Mutating a nanobody against a Leptospira ATP synthase subunit

The target is the ATP synthase epsilon chain from an unclassified Leptospira.

Target sequence: MSEATNVKTLKLSILSPERNLFTGEASSVIVPGEVGSFGIYPNHAPLIASMDVGIIQIRLLDGETIKMVVDGGFVEVKNGYVNILADSADTIDTIDAKVVEAKLAEISKEPASSHKVKEIKKAKTRILLKQN

Starting nanobody, numbered sequentially: EVQLAESGGGLVEPGGSLRLSCAASGRISDDTVMGWGRQAPGKQRELVATIFASGFLYYVDSVKGRFTISRDNAKNTVYLQMNSLKPEDTAVYYCNAYEIRRGGQAKPSWGQGTQVTVSS

Backbone model:
């Protein structure tokens, strides 16, 4: 008979080009998929998926959550490991709401384009994270 | 605390190759995420390559197809094979390790760095 079984967990890593944003155990993670947010838990089937601009929510074993904004990227799920490569990211501590709101106002003056749509989404997502 | 020691840096001509090594001391788990970062003079540090415990590999776009990260678990060592080196690869290269923690976010261990200089 085995020793007392630990609660099943994810082994989660989140990288951006600049740094490792998170590495540790988690009970679940919600990622912003291109067609909607979805949750990943320890028994999740293997998956590779693209992410949109959105909020990653990590639930830790003690029930606390960590949230961050990602500006796209992808997620790989394999054998209890979850590896996220973000194109860029911010946490609540790195967001200056006044700077983001000023940037949003400037972006809004630009001509319509797919770049403008994405930049607006990046800014609005950061404002949303900061207000929570 | 894991201590990391890099070696293998040096001066090389454009188009040349170097192999960096990073030996870990102390206890590291099989779940440890290891990799390489670099910092060029006057620039911010960037991640270059990472090998996840799952075996998944990350490379920054500027080195894809030229650099290969690998790991020898028996020796607690991670390697960076750097081929087709370019002047823009000149930097101090740092090894890093993130040990997965049950109760939160891992703190990184970083080595002291090894200088790589690519010039004619």

All structures and binding changes here come from a computer model's assessment of each interface, not from measurement.

The first variant changes the nanobody's CDR3, with I to R at position 100 and R to G at position 102. I100 lies against target K11, G24 and E25, while R102 touches target L61 and forms a salt bridge with E25. Predicted affinity decreases sharply, and no reliable complex emerges. Placing a positive charge near K11 while removing a salt bridge may explain this. The starting design remains the reference, the best so far.

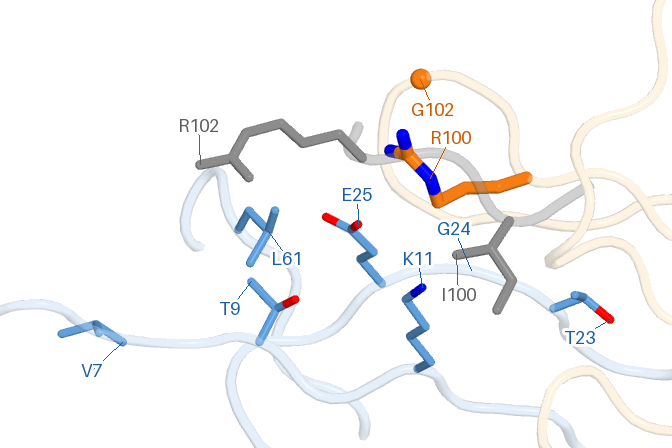
Mutations at 100 and 102 near target K11, E25 and L61, with old side chains gray, new ones orange and target residues blue. Throughout, dashed lines are the polar contacts of just the one model drawn; the text follows the consensus of the predictions, so the two can differ.

Next come F to W at position 52 and S to N at 54, both in CDR2, with R to P at 102. F52 rests on target S13, L15, N83 and L85. S54 touches target Y81 and hydrogen bonds to N83, and R102 pairs with target E25. There is a large decrease in predicted affinity, with no dependable binding position. A bulkier ring could crowd the site, or proline could distort CDR3.

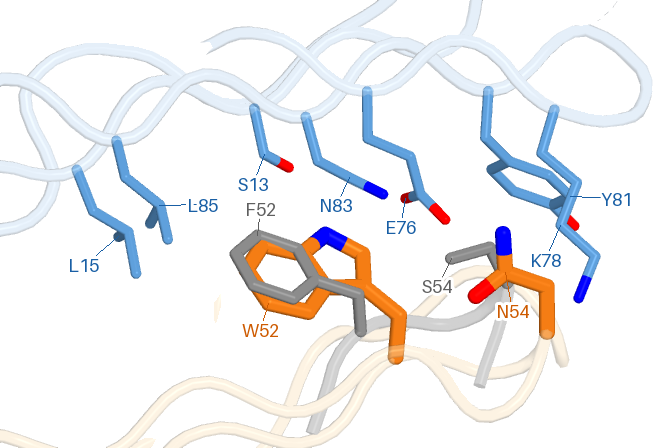
Mutations at 52 and 54, overlaid on the reference pose near target L15, Y81 and N83.

Another variant combines F to W at position 56 with R to K at 102. F56, in CDR2, covers target F74, E76, N83 and L85, and R102 reaches target E25 and L61. Predicted affinity increases, so this becomes the reference. W56 keeps the same partners, and binder S54 gains a hydrogen bond to target E76. K102 still touches E25, without the salt bridge. The larger ring probably covers its patch better, though neither mutation is tested alone.

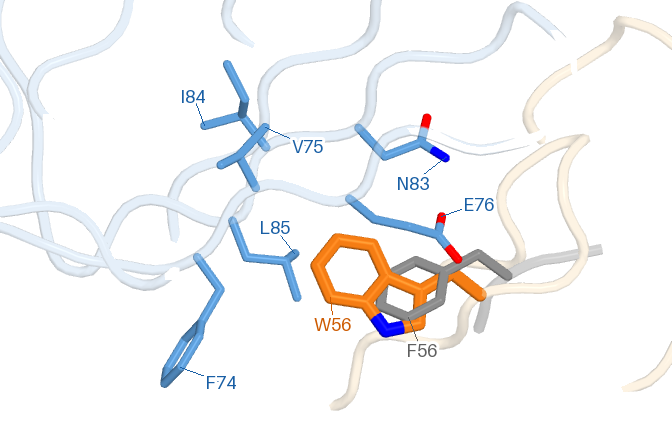
F to W at 56, beside target F74, E76, N83 and L85.

On this background, A to V at position 53 accompanies R to N at 101. A53 meets target Y81, and R101 grazes target E25. Predicted affinity decreases steeply. V53 still meets Y81, and N101 brushes target K11 and E25. Binder I100 gains contact with Y81, while binder S54 stops packing against it and framework L47 loses target E18. The branched valine may displace its neighbours, but these shifts hardly explain so large a loss.

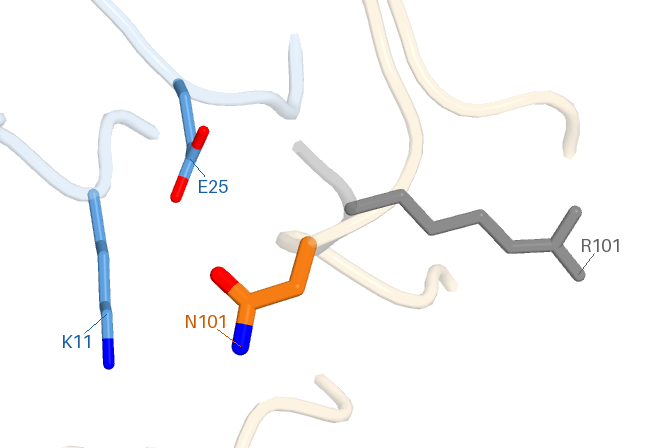
R to N at 101, near target K11 and E25.

Now consider S to G at position 54 with I to L at 100. S54 hydrogen bonds to target E76 and N83 and touches Y81, while I100 contacts target K11, G24 and E25. The pair decreases predicted affinity. G54 only skims Y81, and L100 exchanges E25 for target T23. Glycine has no hydroxyl, so the lost hydrogen bonds are a likely cost.

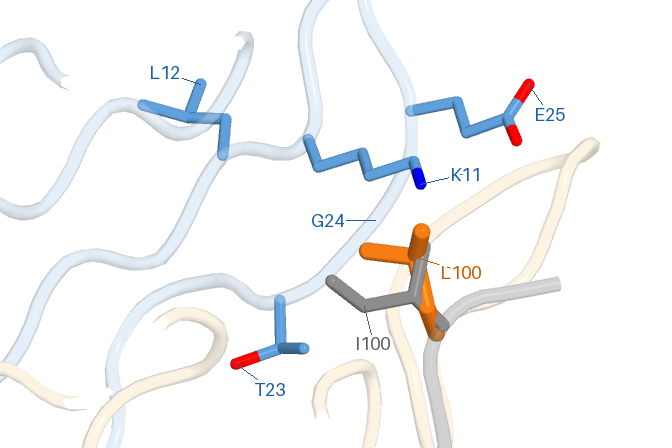
I to L at 100, among target K11, T23, G24 and E25.

D to E at position 30, in CDR1, is paired with Q to V at 105, in CDR3. D30 hardly reaches target Y81, whereas Q105 touches target F22 and hydrogen bonds to the backbone of L21. A marked decrease in predicted affinity follows. E30 remains peripheral, and V105 keeps F22 but cannot make the side-chain hydrogen bond. That loss plausibly matters, despite a new bond from the backbone of binder G103 to target E25.

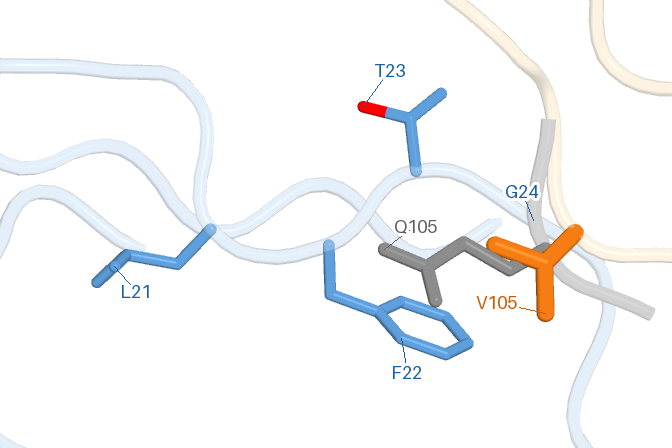
Q to V at 105, beside target L21 and F22.

The next variant carries W to F at position 56, Y to F at 98 and K to G at 102. W56 covers the patch around target F74, Y98 in CDR3 lies against target N20 and T23, and K102 touches target E25. Predicted affinity decreases greatly, and the model cannot place the nanobody with certainty. Because the starting design tolerates F56, the missing hydroxyl at 98 or side chain at 102 probably contributes.

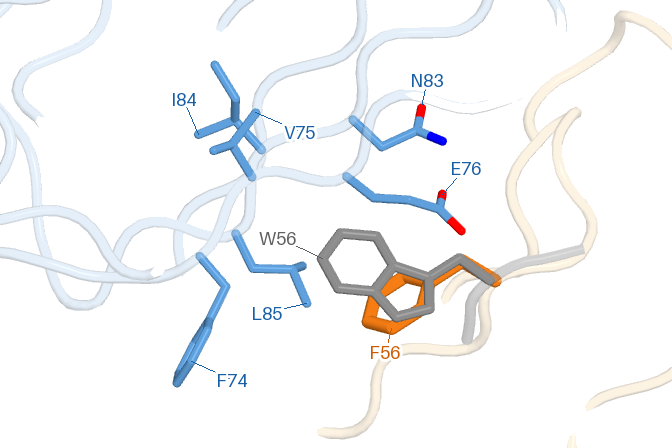
W to F at 56, overlaid on the reference pose near target F74, E76 and L85.

Take next D to R at position 31, Y to N at 98 and G to D at 104. D31, in CDR1, forms a salt bridge with target K11 and a hydrogen bond with Y81. Y98 contacts target N20 and T23, and G104 skirts target T23, G24 and E25. The decrease in predicted affinity is large, leaving no trustworthy arrangement. Repulsion is a reasonable guess, since R31 would face K11 and D104 would approach E25.

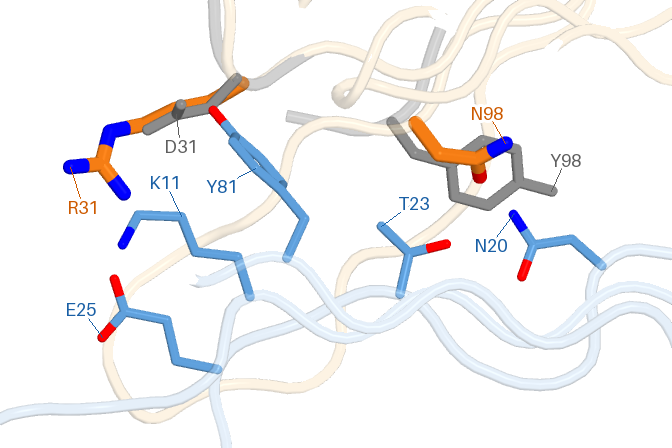
Mutations at 31 and 98, with target K11, N20, T23 and Y81.

Another combination is D to W at position 30, S to T at 54 and Y to G at 98. D30 sits at the fringe of target Y81, S54 bonds to target E76 and N83, and Y98 leans on target N20 and T23. Predicted affinity decreases substantially. W30 adds little contact, and T54 keeps both hydrogen bonds while reaching target K78. G98 scarcely meets its partners, and binder A106 no longer packs against T23. Removing the side chain at 98 may loosen CDR3.

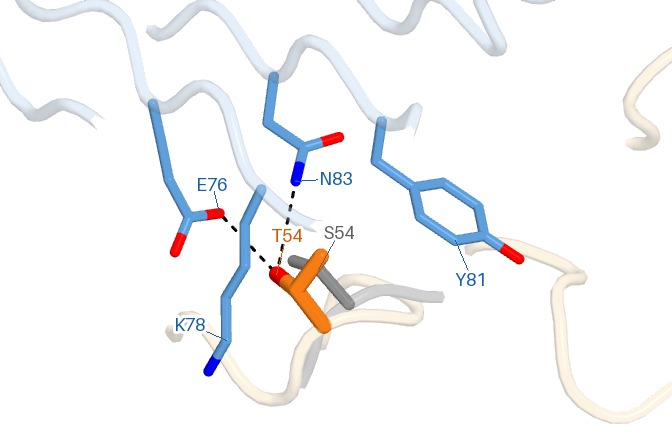
S to T at 54, among target E76, K78, Y81 and N83.

Within CDR3, K to N at position 102 comes with G to S at 103. K102 touches target E25, and G103 grazes target L61. Here predicted affinity decreases. N102 makes only glancing contact with E25 and L61, and S103 has no stable partner. A long, positive side chain seems better suited to the acidic E25.

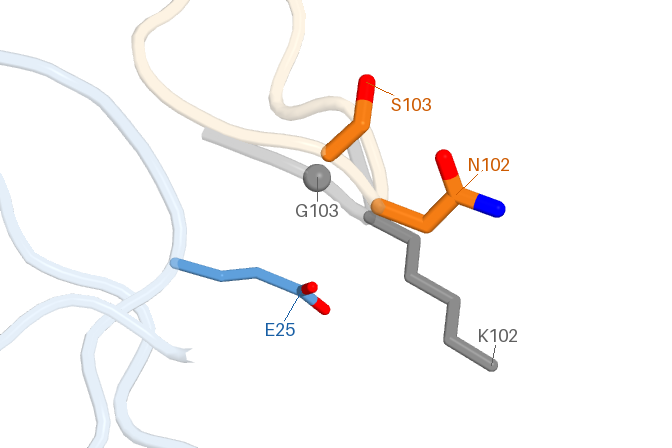
Mutations at 102 and 103, near target E25.

W to F at position 56 is now combined with I to R at 100. W56 spans target F74, E76, N83 and L85, and I100 adjoins target K11, G24 and E25. Predicted affinity decreases heavily, with no convincing complex. The first variant also carried R100 and fared similarly, which suggests that a positive charge is unwelcome beside K11.

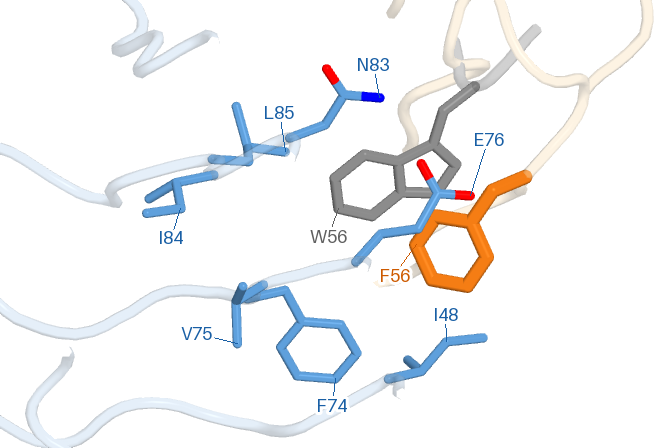
W to F at 56, near target F74, E76, N83 and L85.

The following variant introduces D to F at position 31 and I to F at 100. Both original residues contact target K11, D31 through a salt bridge. The result is a severe decrease in predicted affinity, and the binding position is unresolved. Phenylalanine can replace neither that salt bridge nor the hydrogen bond from D31 to target Y81, so position 31 could account for the loss whatever the ring at 100 does.

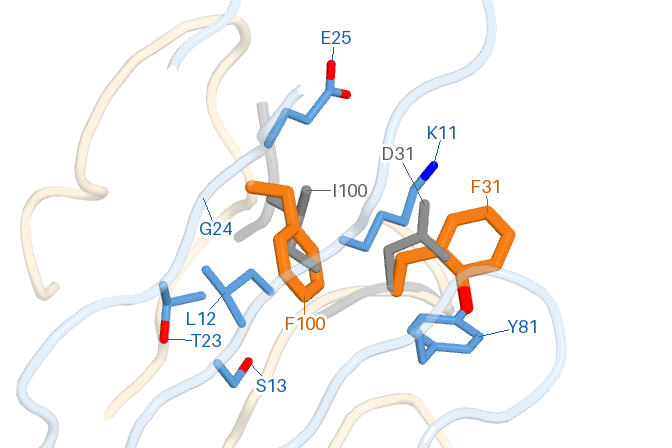
Mutations at 31 and 100, around target K11, G24 and Y81.

S to R at position 54 is tried with Y to A at 98. S54 bonds to target E76 and N83, while Y98 meets target N20 and T23. Predicted affinity decreases by a wide margin. R54 bonds to target Y81 instead, and binder F52 and W56 both lose target L85. A98 retains only T23, although binder P108 picks up N20. Arginine may be too long for this site, pushing the neighbouring rings out of place.

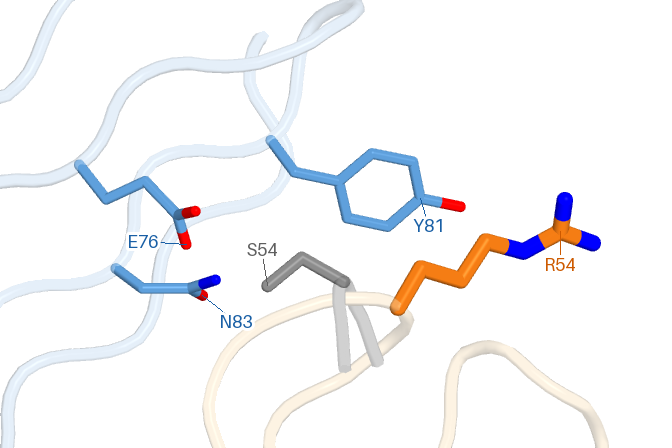
S to R at 54, with target E76, Y81 and N83.

Then come F to S at position 52 and G to N at 103. F52 sits over target S13, L15, N83 and L85, whereas G103 only brushes target L61. Predicted affinity decreases strongly, and no credible docking is found. Serine would leave the two leucines poorly covered, although losing glycine's flexibility in CDR3 might also matter.

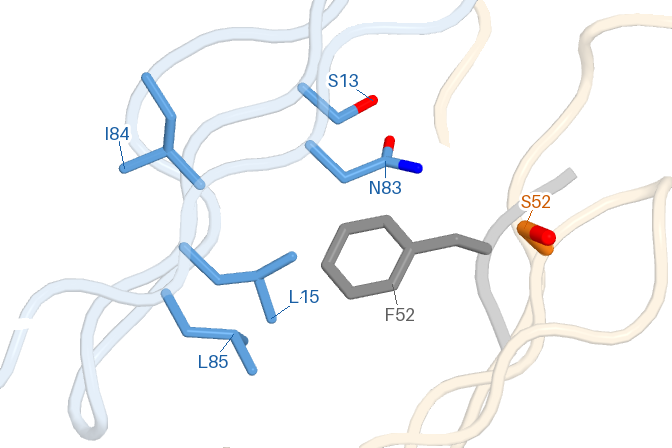
F to S at 52, overlaid on the reference pose near target S13, L15, N83 and L85.

A further variant joins S to T at position 54, Y to T at 98 and Q to N at 105. S54 bonds to target E76 and N83, Y98 touches target N20 and T23, and Q105 bonds to the target's backbone at L21. Together these increase predicted affinity and become the new reference. T54 preserves its hydrogen bonds and adds packing against E76 and target K78. T98 keeps T23, and N105 bonds to the backbone of both L21 and T23. The shorter amide may fit this strand better. T54 also appeared in a much poorer variant, so the combination evidently matters.

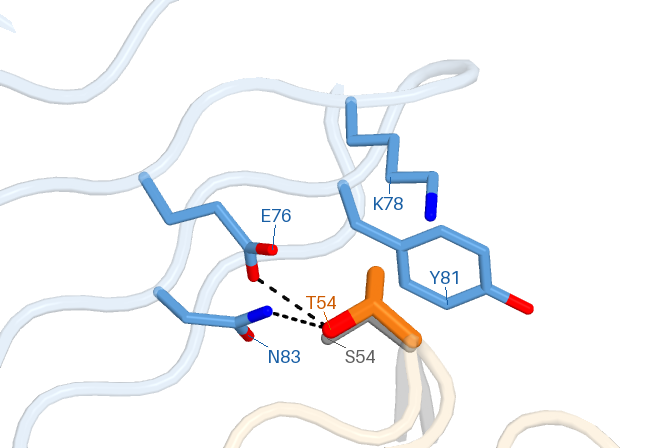
S to T at 54, beside target E76, K78, Y81 and N83.

From there, E to G at position 99 accompanies I to Y at 100. E99 just reaches target T23, and I100 contacts target K11, G24 and E25. Predicted affinity increases, and both mutations enter the reference. G99 remains marginal. Y100 gives up E25 but spreads across target K11, L12, T23, G24 and Y81, while binder D31 keeps its salt bridge to K11 with less packing. The broad ring probably fills this surface better, perhaps helped by a more flexible neighbour. The earlier variant with F100, unlike this one, lacked D31.

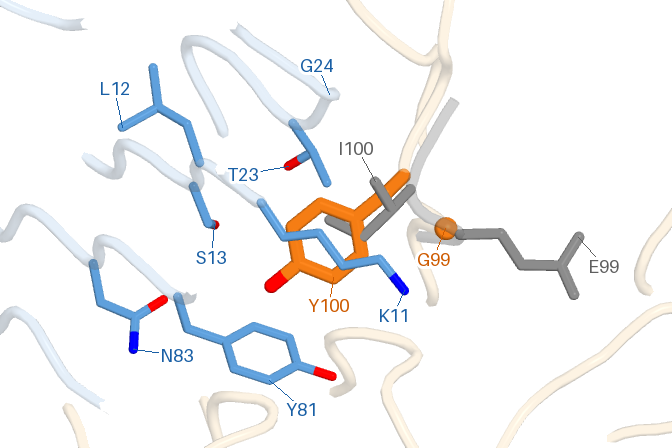
Mutations at 99 and 100, near target K11, L12, T23, G24 and Y81.

D to E at position 31 is next, together with W to H at 56. D31 engages target K11 and Y81, and W56 covers target F74, E76, N83 and L85. This time predicted affinity decreases. E31 preserves the salt bridge and hydrogen bond. H56 bonds to E76 but loses the rest of the patch, and binder T54 loses its bond to E76 and its contact with target K78. The smaller, more polar ring is the likelier cause.

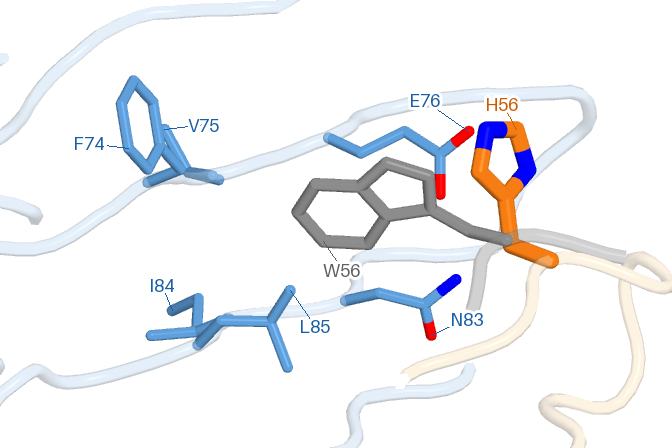
W to H at 56, near target F74, E76, N83 and L85.

Y to D at position 100 is paired with R to T at 101. Y100 stretches between target K11, T23 and Y81, and R101 shares a backbone hydrogen bond with target E25. Predicted affinity decreases dramatically. D100 touches target G24 and bonds to the backbone of E25, but brings two negative charges together. T101 has no lasting contact, and binder N105 loses its bonds to target L21 and T23. Lost ring packing and repulsion probably unsettle the loop.

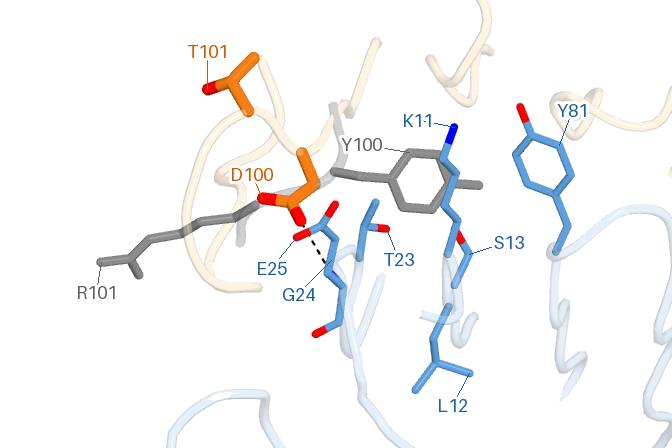
Mutations at 100 and 101, around target K11, T23, E25 and Y81.

The best design overall carries T54, W56, T98, G99, Y100, K102 and N105. Its modelled interface is confident, and its predicted affinity is far above that of the start.

Final sequence: EVQLAESGGGLVEPGGSLRLSCAASGRISDDTVMGWGRQAPGKQRELVATIFATGWLYYVDSVKGRFTISRDNAKNTVYLQMNSLKPEDTAVYYCNATGYRKGGNAKPSWGQGTQVTVSS

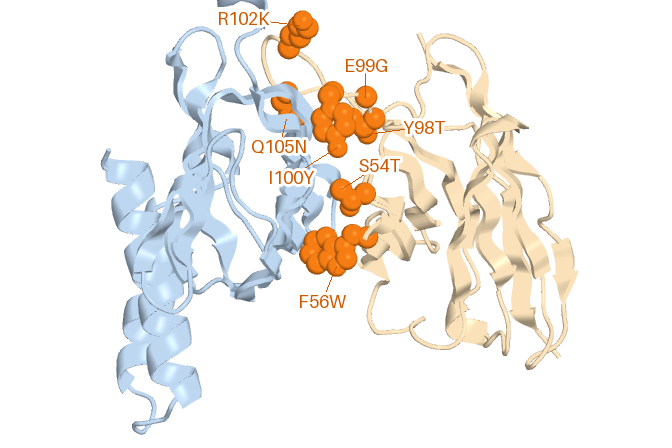
The final complex, with the target pale blue, the nanobody pale orange and mutated side chains as orange spheres.

Against this target, the predictions favor aromatic coverage of its strands, flanked by short polar side chains. In CDR2, they favor F52 over target L15 and L85, W56 over target F74 and L85, and a small hydroxyl-bearing residue at 54 for target E76 and N83. In CDR1, they favor an acid at 31 facing target K11. In CDR3, they favor T98 against target T23, Y100 between target K11 and Y81, a positive residue at 102 near target E25, and N105 along the target's backbone. Backbone hydrogen bonds from binder L47, R101 and A106 to target P17, E25 and T23, respectively, complete the modelled interface.

The predictions disfavor a charge of either sign at binder position 100, loss of the acid at 31, small replacements for the CDR2 rings, and removal of the hydrogen-bonding groups at 54 or 105. Since every variant changes several residues, each preference is an inference from combinations.